User: The target is pyridoxal phosphate homeostasis protein from Clostridia: MRERLATVRQRIGQAALQAGRQPGEITLIGVSKFFTAEKAIAAVNLGLADLGENRVQEMLPKIEQLARLDLHPRWHLIGTLQKNKVRQVIGRVHLIHSADSMALLAEINQRSIMAGLVSEVLIQVNTAGEITKHGFEPEQLADAVEQVLQMPGILLRGLMTMAPLLENPDETLPIFSQTRELFCQISKHVAQHPDFNVLSMGMSHDYLQAIRCGATHVRIGTAIFGPRL

The starting binder is a nanobody: EVQLVESGGGVVQPGGSLRLSCAASGFSVLLSSLYWYRQAAGIERELIARISWDDSTDYVDSVKGRFTISRDNSENTMYLQMNSLRAEDTGLYYCAKRDSLSPSREPDIWGQGTLVTVSS

Predicted structure:
């Protein structure tokens, strides 16, 4: 794990410099889904400050296990969030990346208000154009952002996207470039909201391409934790 | 409240030019799909120009090459530049917006219209 994490950090830093950016601009999220709590603990003890999980039922026990050891990484929910699971997540995570419908955003808003807190959220956008992918279509973003900015239970932090797994990761560049353009256009529109500053894109196969296109957060699993089996 | 307000209509000679404006309030023209329609007397309202969220444009054949749809995000305004105007361009011009969160693909937000008269 130590060597894998060092290699990923070195590659992130090199990609950032090649794109005219500072390495510290990029947040590395370790995707711990389907890995044991012991592996998550080892990653945090190696200085990984951010962990990502897809499933609420896997994430919550890991949060508790790490907390018993006085380990408090920033937890990111990066997979599909069902409305009936929102109540369990509110107040337990640093950032929800996977807000993919107005119905889900309304539920997060309502549950956060009821709990007396504000949830930090990214809007998931489908720039890949796949019918089976989750996320708002690009043409929906302006209307969705306008409505979300009226939700007192939500702090809108930016956008998330997922590219398909492609044999040549350079084929993801149009997807990430389009997402960067959307992010920049919305940032200008909401300039009075300085917390709109997260662009979450890039995974184990394409994070270098995502960094070239301006990603602020990359979500890396197997390149850190090894193969799942 | 979501509103669209057209302006810039008037009387112009054939071959002349006009620029119509569509001021938006209650939403951003940024990343919106926006439309110009026109209605001549005795004819149903027809789509003449569209600007998509990515700034791609589409025109009906009768105005292609003469009309240009555009938007200015800093003024929150859409425009229709109309050149080489003809008598058949006379009519009431509407700007429109589709609610992109609705399953309907038809516009549901309309301006009041601005009158363009092309006459000698």
């Amino acid at each position: 794990m130590r060597e894998r994490l060092a290699t990923v950090r070195q590659r992130i830093g090199q990609a950032a410099l090649q794109a005219g950016r500072q390495p510290g601009e990029i947040t590395l999220i370790g995707v711990s889904k389907f890995f044991t709590a012991e592996k998550a603990i080892a990653a945090v003890n190696l200085g990984l400050a951010d962990l990502g999980e897809n499933r609420v039922q896997e994430m919550l026990p890991k949060i508790e296990q790490l907390a018993r050891l006085d380990l408090h990484p920033r937890w990111h929910l990066i997979g599909t969030l069902q409305k009936n699971k929102v109540r369990q997540v509110i107040g337990r995570v640093h950032l929800i990346h996977s807000a993919d419908s107005m119905a889900l955003l309304a539920e997060i808003n309502q549950r956060s208000i009821m709990a007396g807190l504000v949830s930090e959220v990214l809007i998931q956008v489908n720039t890949a154009g796949e019918i089976t992918k989750h996320g708002f279509e690009p043409e929906q973003l302006a209307d969705a952002v306008e409505q979300v900015l009226q939700m007192p239970g939500i702090l809108l932090r930016g956008l998330m996207t997922m590219a398909p797994l492609l044999e040549n990761p350079d084929e993801t560049l149009p997807i990430f470039s389009q997402t960067r353009e959307l992010f920049c256009q919305i940032s200008k529109h909401v300039a009075q909201h300085p917390d709109f500053n997260v662009l979450s894109m890039g995974m184990s196969h394409d994070y270098l391409q995502a960094i070239r296109c301006g990603a602020t957060h990359v979500r890396i699993g197997t390149a850190i934790f090894g193969p799942r089996l | 409240e979501v509103q669209l307000v057209e302006s810039g209509g008037g009387v112009v000679q054939p071959g002349g030019s006009l620029r119509l404006s569509c001021a938006a309030s209650g939403f951003s023209v940024l990343l919106s799909s926006l439309y110009w329609y026109r209605q001549a007397a005795g004819i149903e309202r027809e789509l003449i120009a569209r600007i998509s969220w990515d700034d791609s444009t589409d025109y009906v054949d009768s105005v292609k090459g003469r009309f240009t749809i555009s938007r200015d995000n800093s003024e929150n305004t859409m425009y229709l530049q109309m050149n080489s105007l003809r008598a058949e361009d006379t009519g009431l011009y509407y700007c429109a917006k589709r609610d992109s969160l609705s399953p309907s693909r038809e516009p549901d937000i309309w301006g009041q219209g601005t009158l363009v008269t092309v006459s000698s």

Where does it sit?

Expert: It covers a mostly helical site. Binder Leu30 and Leu31 in CDR1 lie along target Leu182, Gln185, Ile186 and His189, while Trp53 in CDR2 rests by target Pro138. CDR3 meets the target's acidic Glu139 and Asp143, along with its Met102 and Phe136. Numbering is sequential along each chain, without an antibody scheme. All structures and outcomes here are computed predictions about the interface, not measurements.

User: Each step mutates the incumbent, the best design so far. What does Trp53Tyr do?

Expert: The modelled interaction gets stronger, and this becomes the incumbent. Tryptophan lies against target Pro138, Glu139, Gln178 and Leu182. Tyrosine keeps these neighbours but forms a hydrogen bond with Gln178, so a ring with a polar tip seems to suit this partly polar patch.

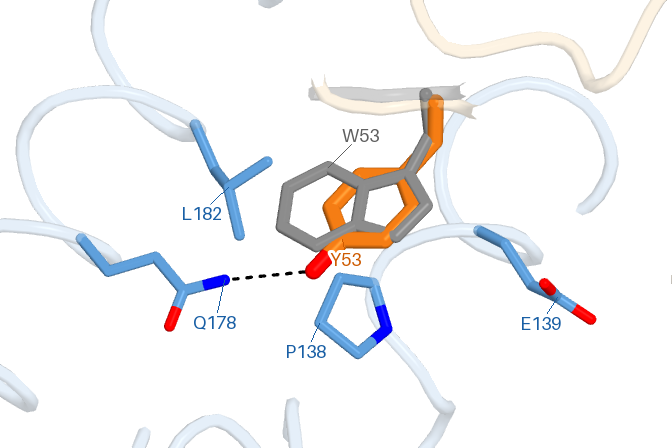
Trp53Tyr by target Pro138, Glu139, Gln178 and Leu182, with the old side chain gray, the new one orange and target residues blue. These views use one predicted model apiece and draw its polar contacts as dashes; the text goes by what most predictions agree on, which may be fewer bonds.

User: What about Lys97Val?

Expert: It is predicted to be very harmful, so lysine stays. Lys97 forms a salt bridge with target Asp143, which short, uncharged valine cannot do. That loss may be why the variant has no reliable placement.

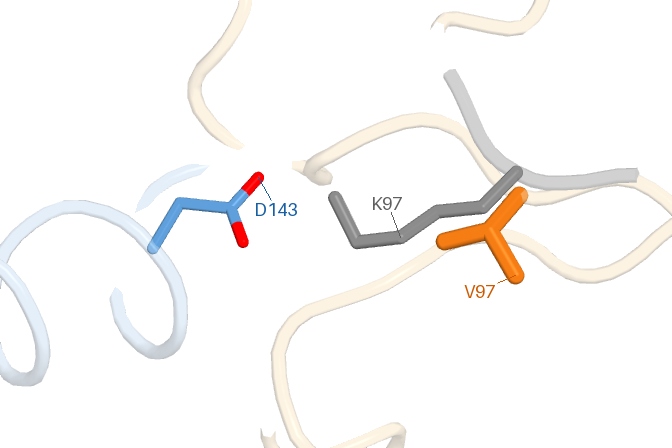
Lys97Val overlaid on the incumbent's pose, near target Asp143.

User: And Leu101Arg?

Expert: This variant is expected to be a much weaker binder and is dropped. Leucine nestles among target Met102, Phe136, Gln140, Asp143, Ala144 and Gln147. With arginine the docking is uncertain, plausibly because a long, charged side chain suits the greasy part of that patch poorly.

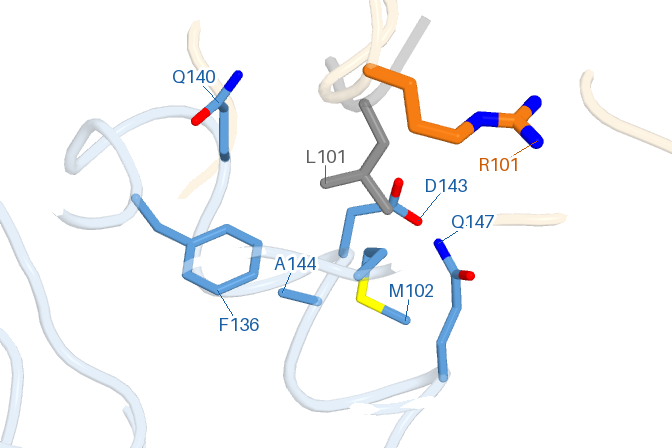
Leu101Arg among target residues including Met102, Phe136 and Ala144.

User: How does Leu30Trp/Lys97Asn fare?

Expert: The modelled interaction gets far weaker, and the incumbent stands. Leu30 rests on target Gln185 and His189, and Lys97 pairs with target Asp143, but the variant's contacts cannot be trusted. Tryptophan's bulk, the lost charge or both could be responsible.

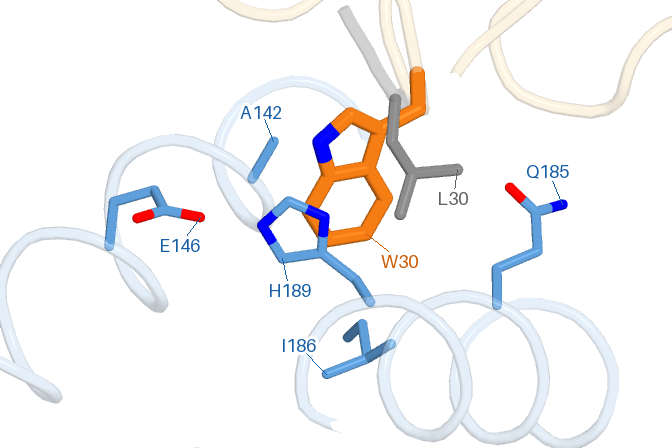
Leu30Trp near target Gln185, Ile186 and His189.

User: What happens with Ser100Asn/Leu101Tyr?

Expert: The pair is predicted to be harmful and is not kept. Ser100 hydrogen bonds to target Asp143 and the backbone of Glu139, while its own backbone bonds to target Gln140 and Asp143. Enlarging both it and the well-packed Leu101 may crowd the loop, though no dependable pose shows this.

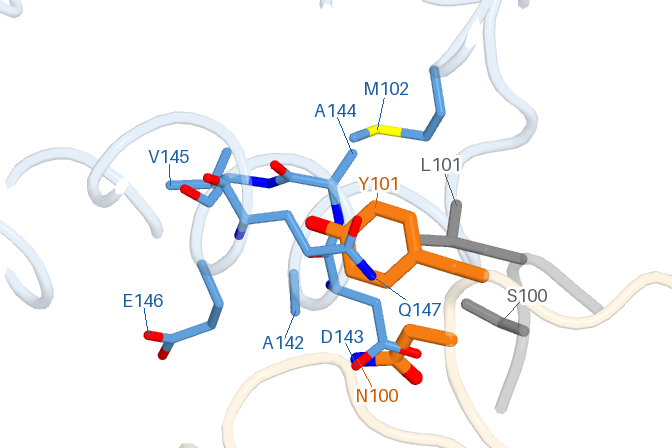
Ser100Asn/Leu101Tyr overlaid on the incumbent's pose, near target Met102, Asp143 and Gln147.

User: And Ser100Gln alone?

Expert: A much weaker binder is expected, so serine remains. The nanobody no longer settles convincingly on the site. Glutamine can form hydrogen bonds, but is probably too long to reproduce serine's close fit with target Glu139 and Asp143.

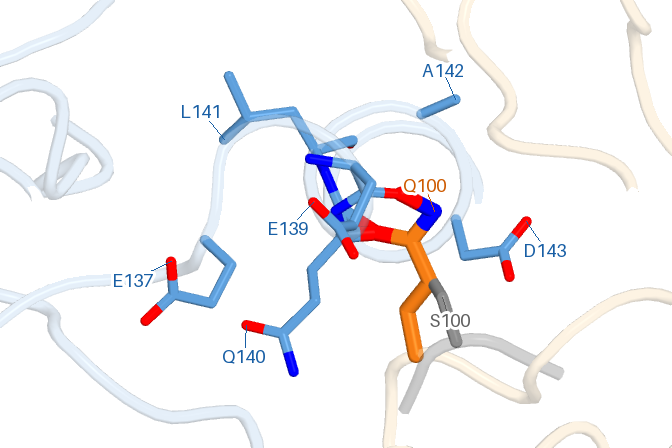
Ser100Gln beside target Glu139, Gln140 and Asp143.

User: What does Leu101Asp give?

Expert: The modelled interaction weakens sharply, and the mutation is discarded. No clear binding arrangement emerges. Aspartate would trade leucine's hydrophobic contact with target Met102 and Phe136 for a negative charge beside target Asp143. Together with the arginine result, this suggests the position tolerates neither charge.

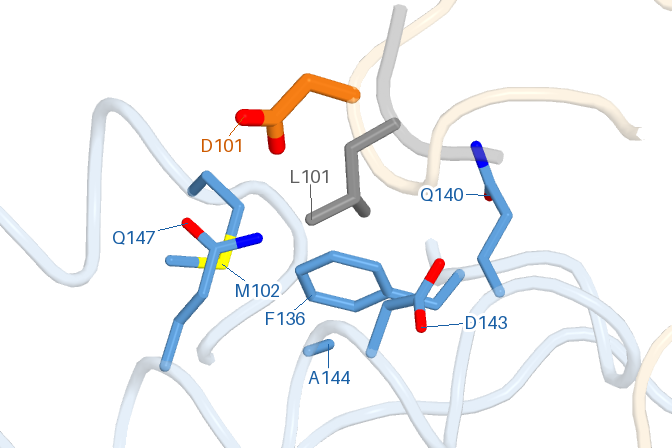
Leu101Asp near target Met102, Phe136 and Asp143.

User: How about Tyr53Lys?

Expert: It is predicted to be very harmful, so tyrosine stays. Lysine might seem a match for target Glu139, yet the variant cannot be placed with confidence. A flexible chain likely cannot replace the flat ring that both tyrosine and tryptophan lay against target Pro138 and Leu182.

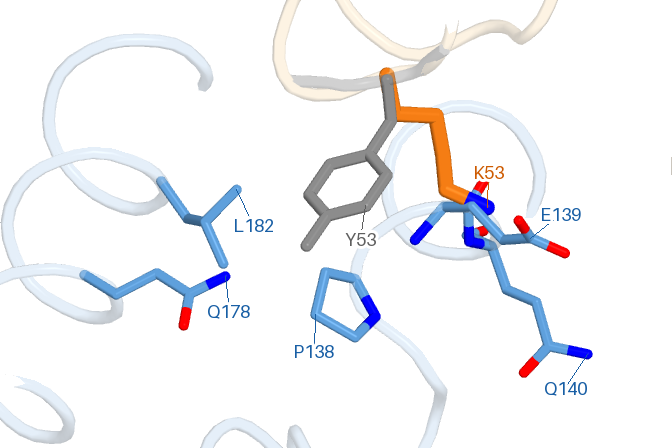
Tyr53Lys overlaid on the incumbent's pose, by target Pro138, Glu139, Gln178 and Leu182.

User: What comes of Ser32Arg?

Expert: The variant is expected to be a stronger binder and becomes the incumbent, carrying Tyr53 with it. Serine has no consistent contact. Arginine reaches the target, lies against Ala142 and Asp143, hydrogen bonds to the Ala142 backbone, and forms salt bridges with Asp143 and Glu146. Its length and positive charge appear well matched to these acids, about a helical turn apart.

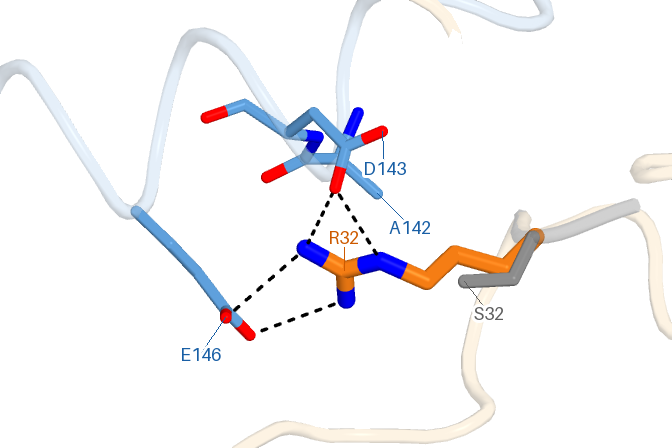
Ser32Arg with target Ala142, Asp143 and Glu146.

User: And Asp99Asn?

Expert: It is predicted to be harmless but no real gain, so it is not adopted. Asp99 sits near the like charge of target Asp143, whereas neutral asparagine just grazes that residue. Removing a repulsion might be expected to help, and the contacts do not explain why it does not.

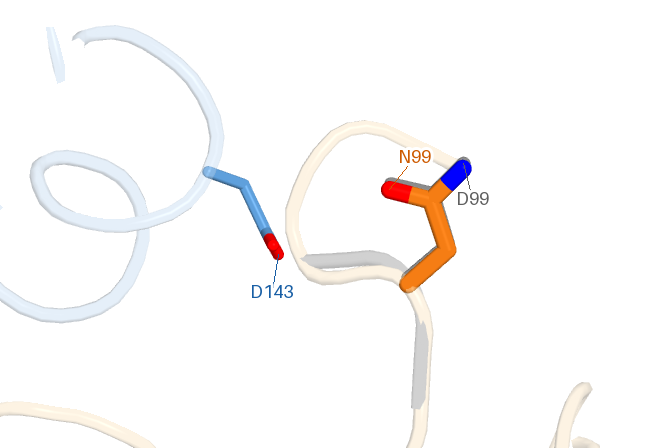
Asp99Asn next to target Asp143.

User: What is the effect of Arg32His/Lys97Gly?

Expert: The modelled interaction gets much weaker, and neither mutation is kept. Both replace positive side chains that pair with the target's acids, Arg32 with Asp143 and Glu146, and Lys97 with Asp143. Lost charge pairing is a likely cause, but the pose is unreliable and the two effects cannot be separated.

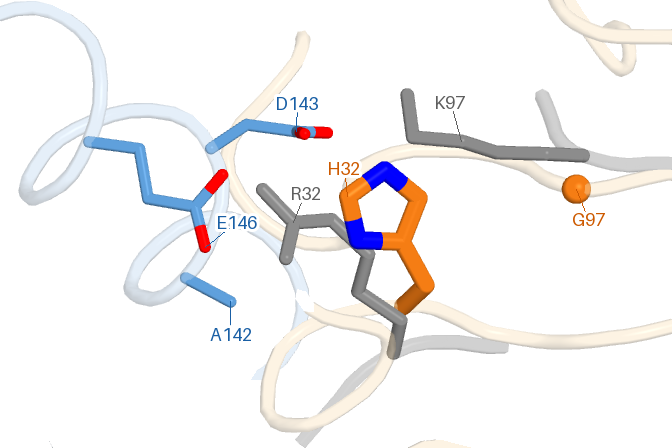
Arg32His/Lys97Gly overlaid on the incumbent's pose, near target Ala142, Asp143 and Glu146.

User: How does Ser100His do?

Expert: It is expected to give a weaker binder, leaving the incumbent in place. Histidine leans on target Glu139 and Gln140, and its backbone still bonds to Gln140. However, the hydrogen bonds to Asp143 and the Glu139 backbone disappear. As with the other replacements here, the side chain seems too large for serine's network.

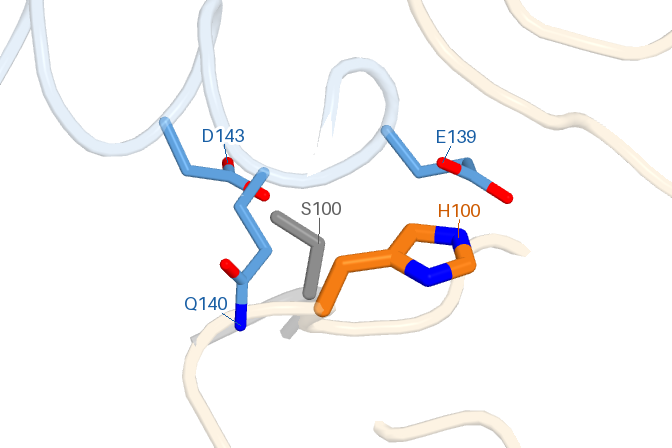
Ser100His by target Glu139, Gln140 and Asp143.

User: What about Phe27Tyr/Ser33Glu?

Expert: Together they are predicted to be helpful, and both join the incumbent. Phe27 brushes target Glu146, while Tyr27 brushes target Asp143. Binder position 33 has no stable contact before or after, and Lys97 loses its salt bridge to target Asp143. These contacts do not account for the gain, and neither mutation can be credited alone.

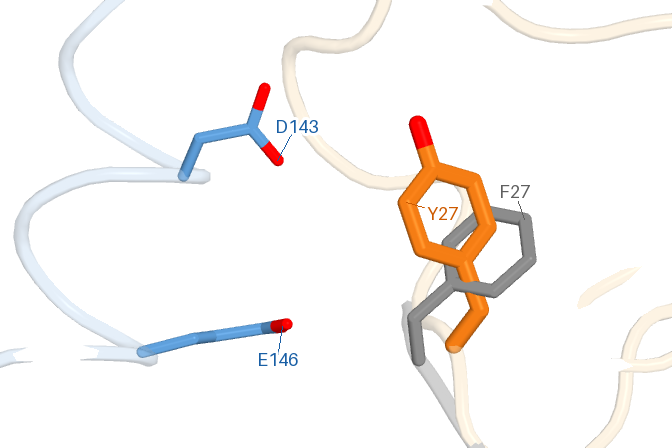
Phe27Tyr near target Asp143 and Glu146.

User: What does Asp99Asn do in this background?

Expert: The modelled interaction is about unchanged, so aspartate stays. Asparagine again removes the like charge beside target Asp143 and hardly contacts it. Elsewhere, binder Arg98 gains a salt bridge with target Glu139, while binder Glu33 comes near that same acid, so the changes may offset each other.

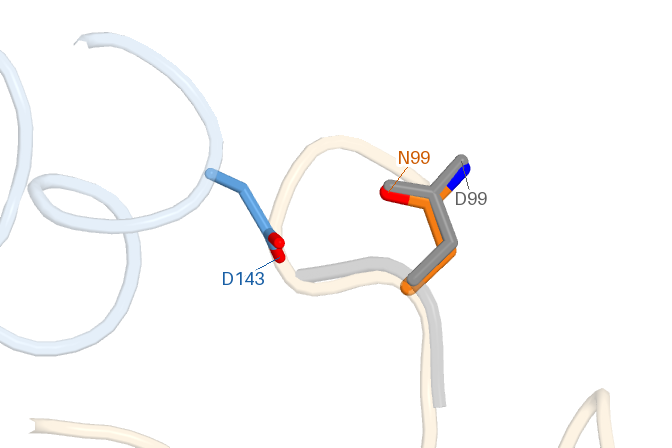
Asp99Asn beside target Asp143.

User: And Glu106Asp?

Expert: This step is predicted to be neutral and is not carried forward. Neither side chain keeps contact with the target, so shortening it while retaining the charge probably changes little at the interface.

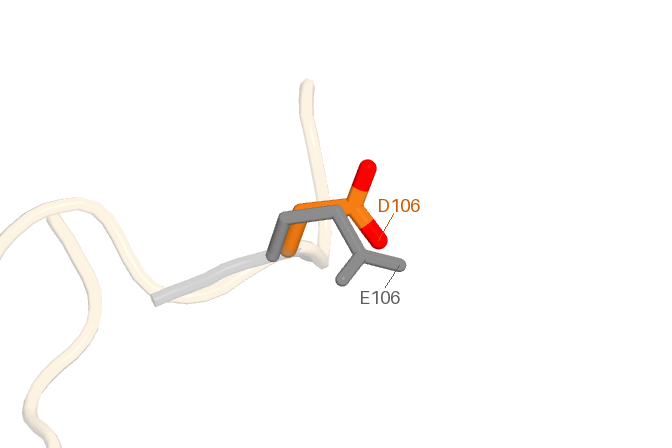
Glu106Asp, with no target residue close enough to draw.

User: What happens with Arg32Thr?

Expert: The variant is expected to be a far weaker binder, so arginine stays. Threonine only skims target Ala142, and the salt bridges from this position to target Asp143 and Glu146 vanish. Binder Tyr27 gains a hydrogen bond to Asp143 and binder Lys97 regains its salt bridge there, but these apparently cannot substitute for arginine's reach across both acids.

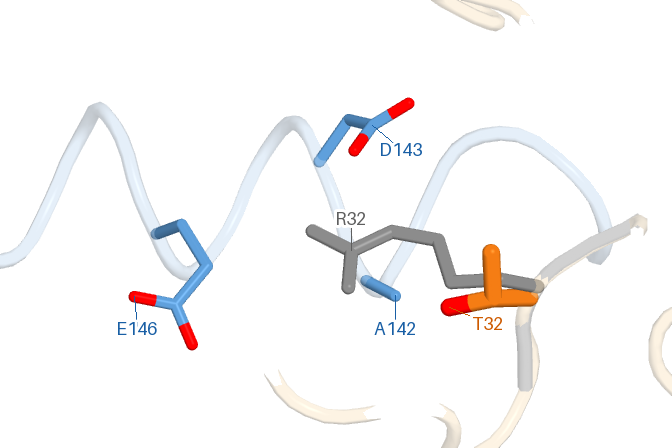
Arg32Thr with target Ala142, Asp143 and Glu146.

User: How about Leu31Lys?

Expert: It is predicted to be very harmful and is rejected. Leucine sits against target Leu182, Gln185 and Ile186, whereas the lysine variant finds no convincing position. Pressing a charge onto this largely hydrophobic helix face is probably costly.

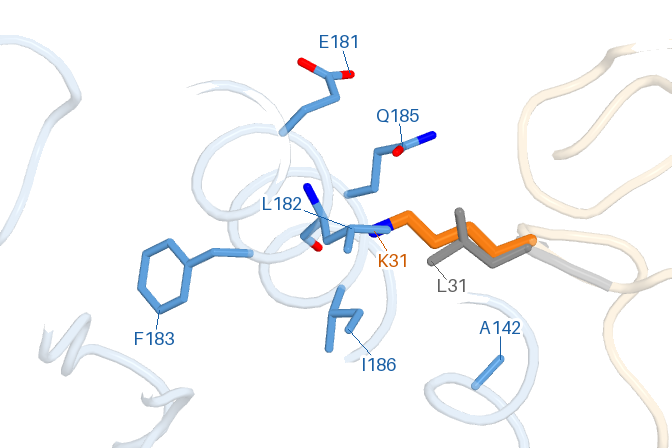
Leu31Lys overlaid on the incumbent's pose, by target Leu182, Gln185 and Ile186.

User: Which design is best overall?

Expert: The one carrying Phe27Tyr/Ser32Arg/Ser33Glu/Trp53Tyr is expected to be a much stronger binder than the start, and its interface is confidently predicted.

Its sequence is: EVQLVESGGGVVQPGGSLRLSCAASGYSVLLRELYWYRQAAGIERELIARISYDDSTDYVDSVKGRFTISRDNSENTMYLQMNSLRAEDTGLYYCAKRDSLSPSREPDIWGQGTLVTVSS

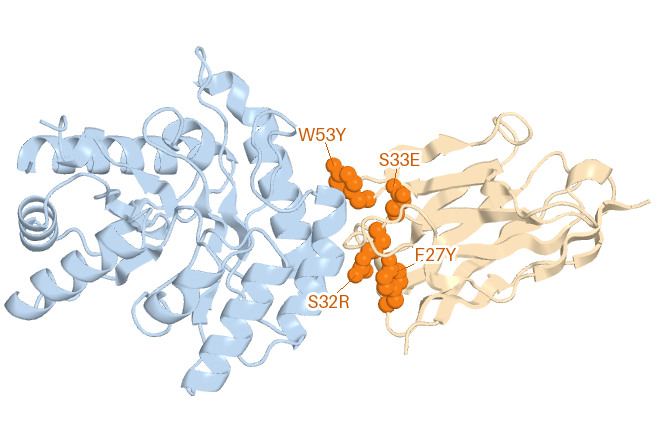
The final complex, with the target pale blue, the binder pale orange and side chains that differ from the start as orange spheres.

User: What does this target want from a binder?

Expert: The predictions favor a long, positive side chain at binder position 32, where arginine spans target Asp143 and Glu146. At binder position 53 they favor an aromatic ring against target Pro138 and Leu182, with tyrosine adding a hydrogen bond to Gln178. Small, polar Ser100 suits the close approach to target Glu139, Gln140 and Asp143. Binder Leu31 and Leu101 cover the hydrophobic patches, the first at target Leu182 and Ile186, the second at target Met102 and Phe136.

Binder Leu30 adds contact with target Gln185 and His189, although no step tests it alone. Binder Lys97 is prudent to keep, since every variant replacing it fares far worse in the predictions, even though its salt bridge is absent from the final design.

The predictions argue against lysine at binder positions 31 and 53, either charge at 101, larger side chains at 100, and shortening Arg32. Positive charge appears to pay where it reaches the target's acids without giving up hydrophobic packing.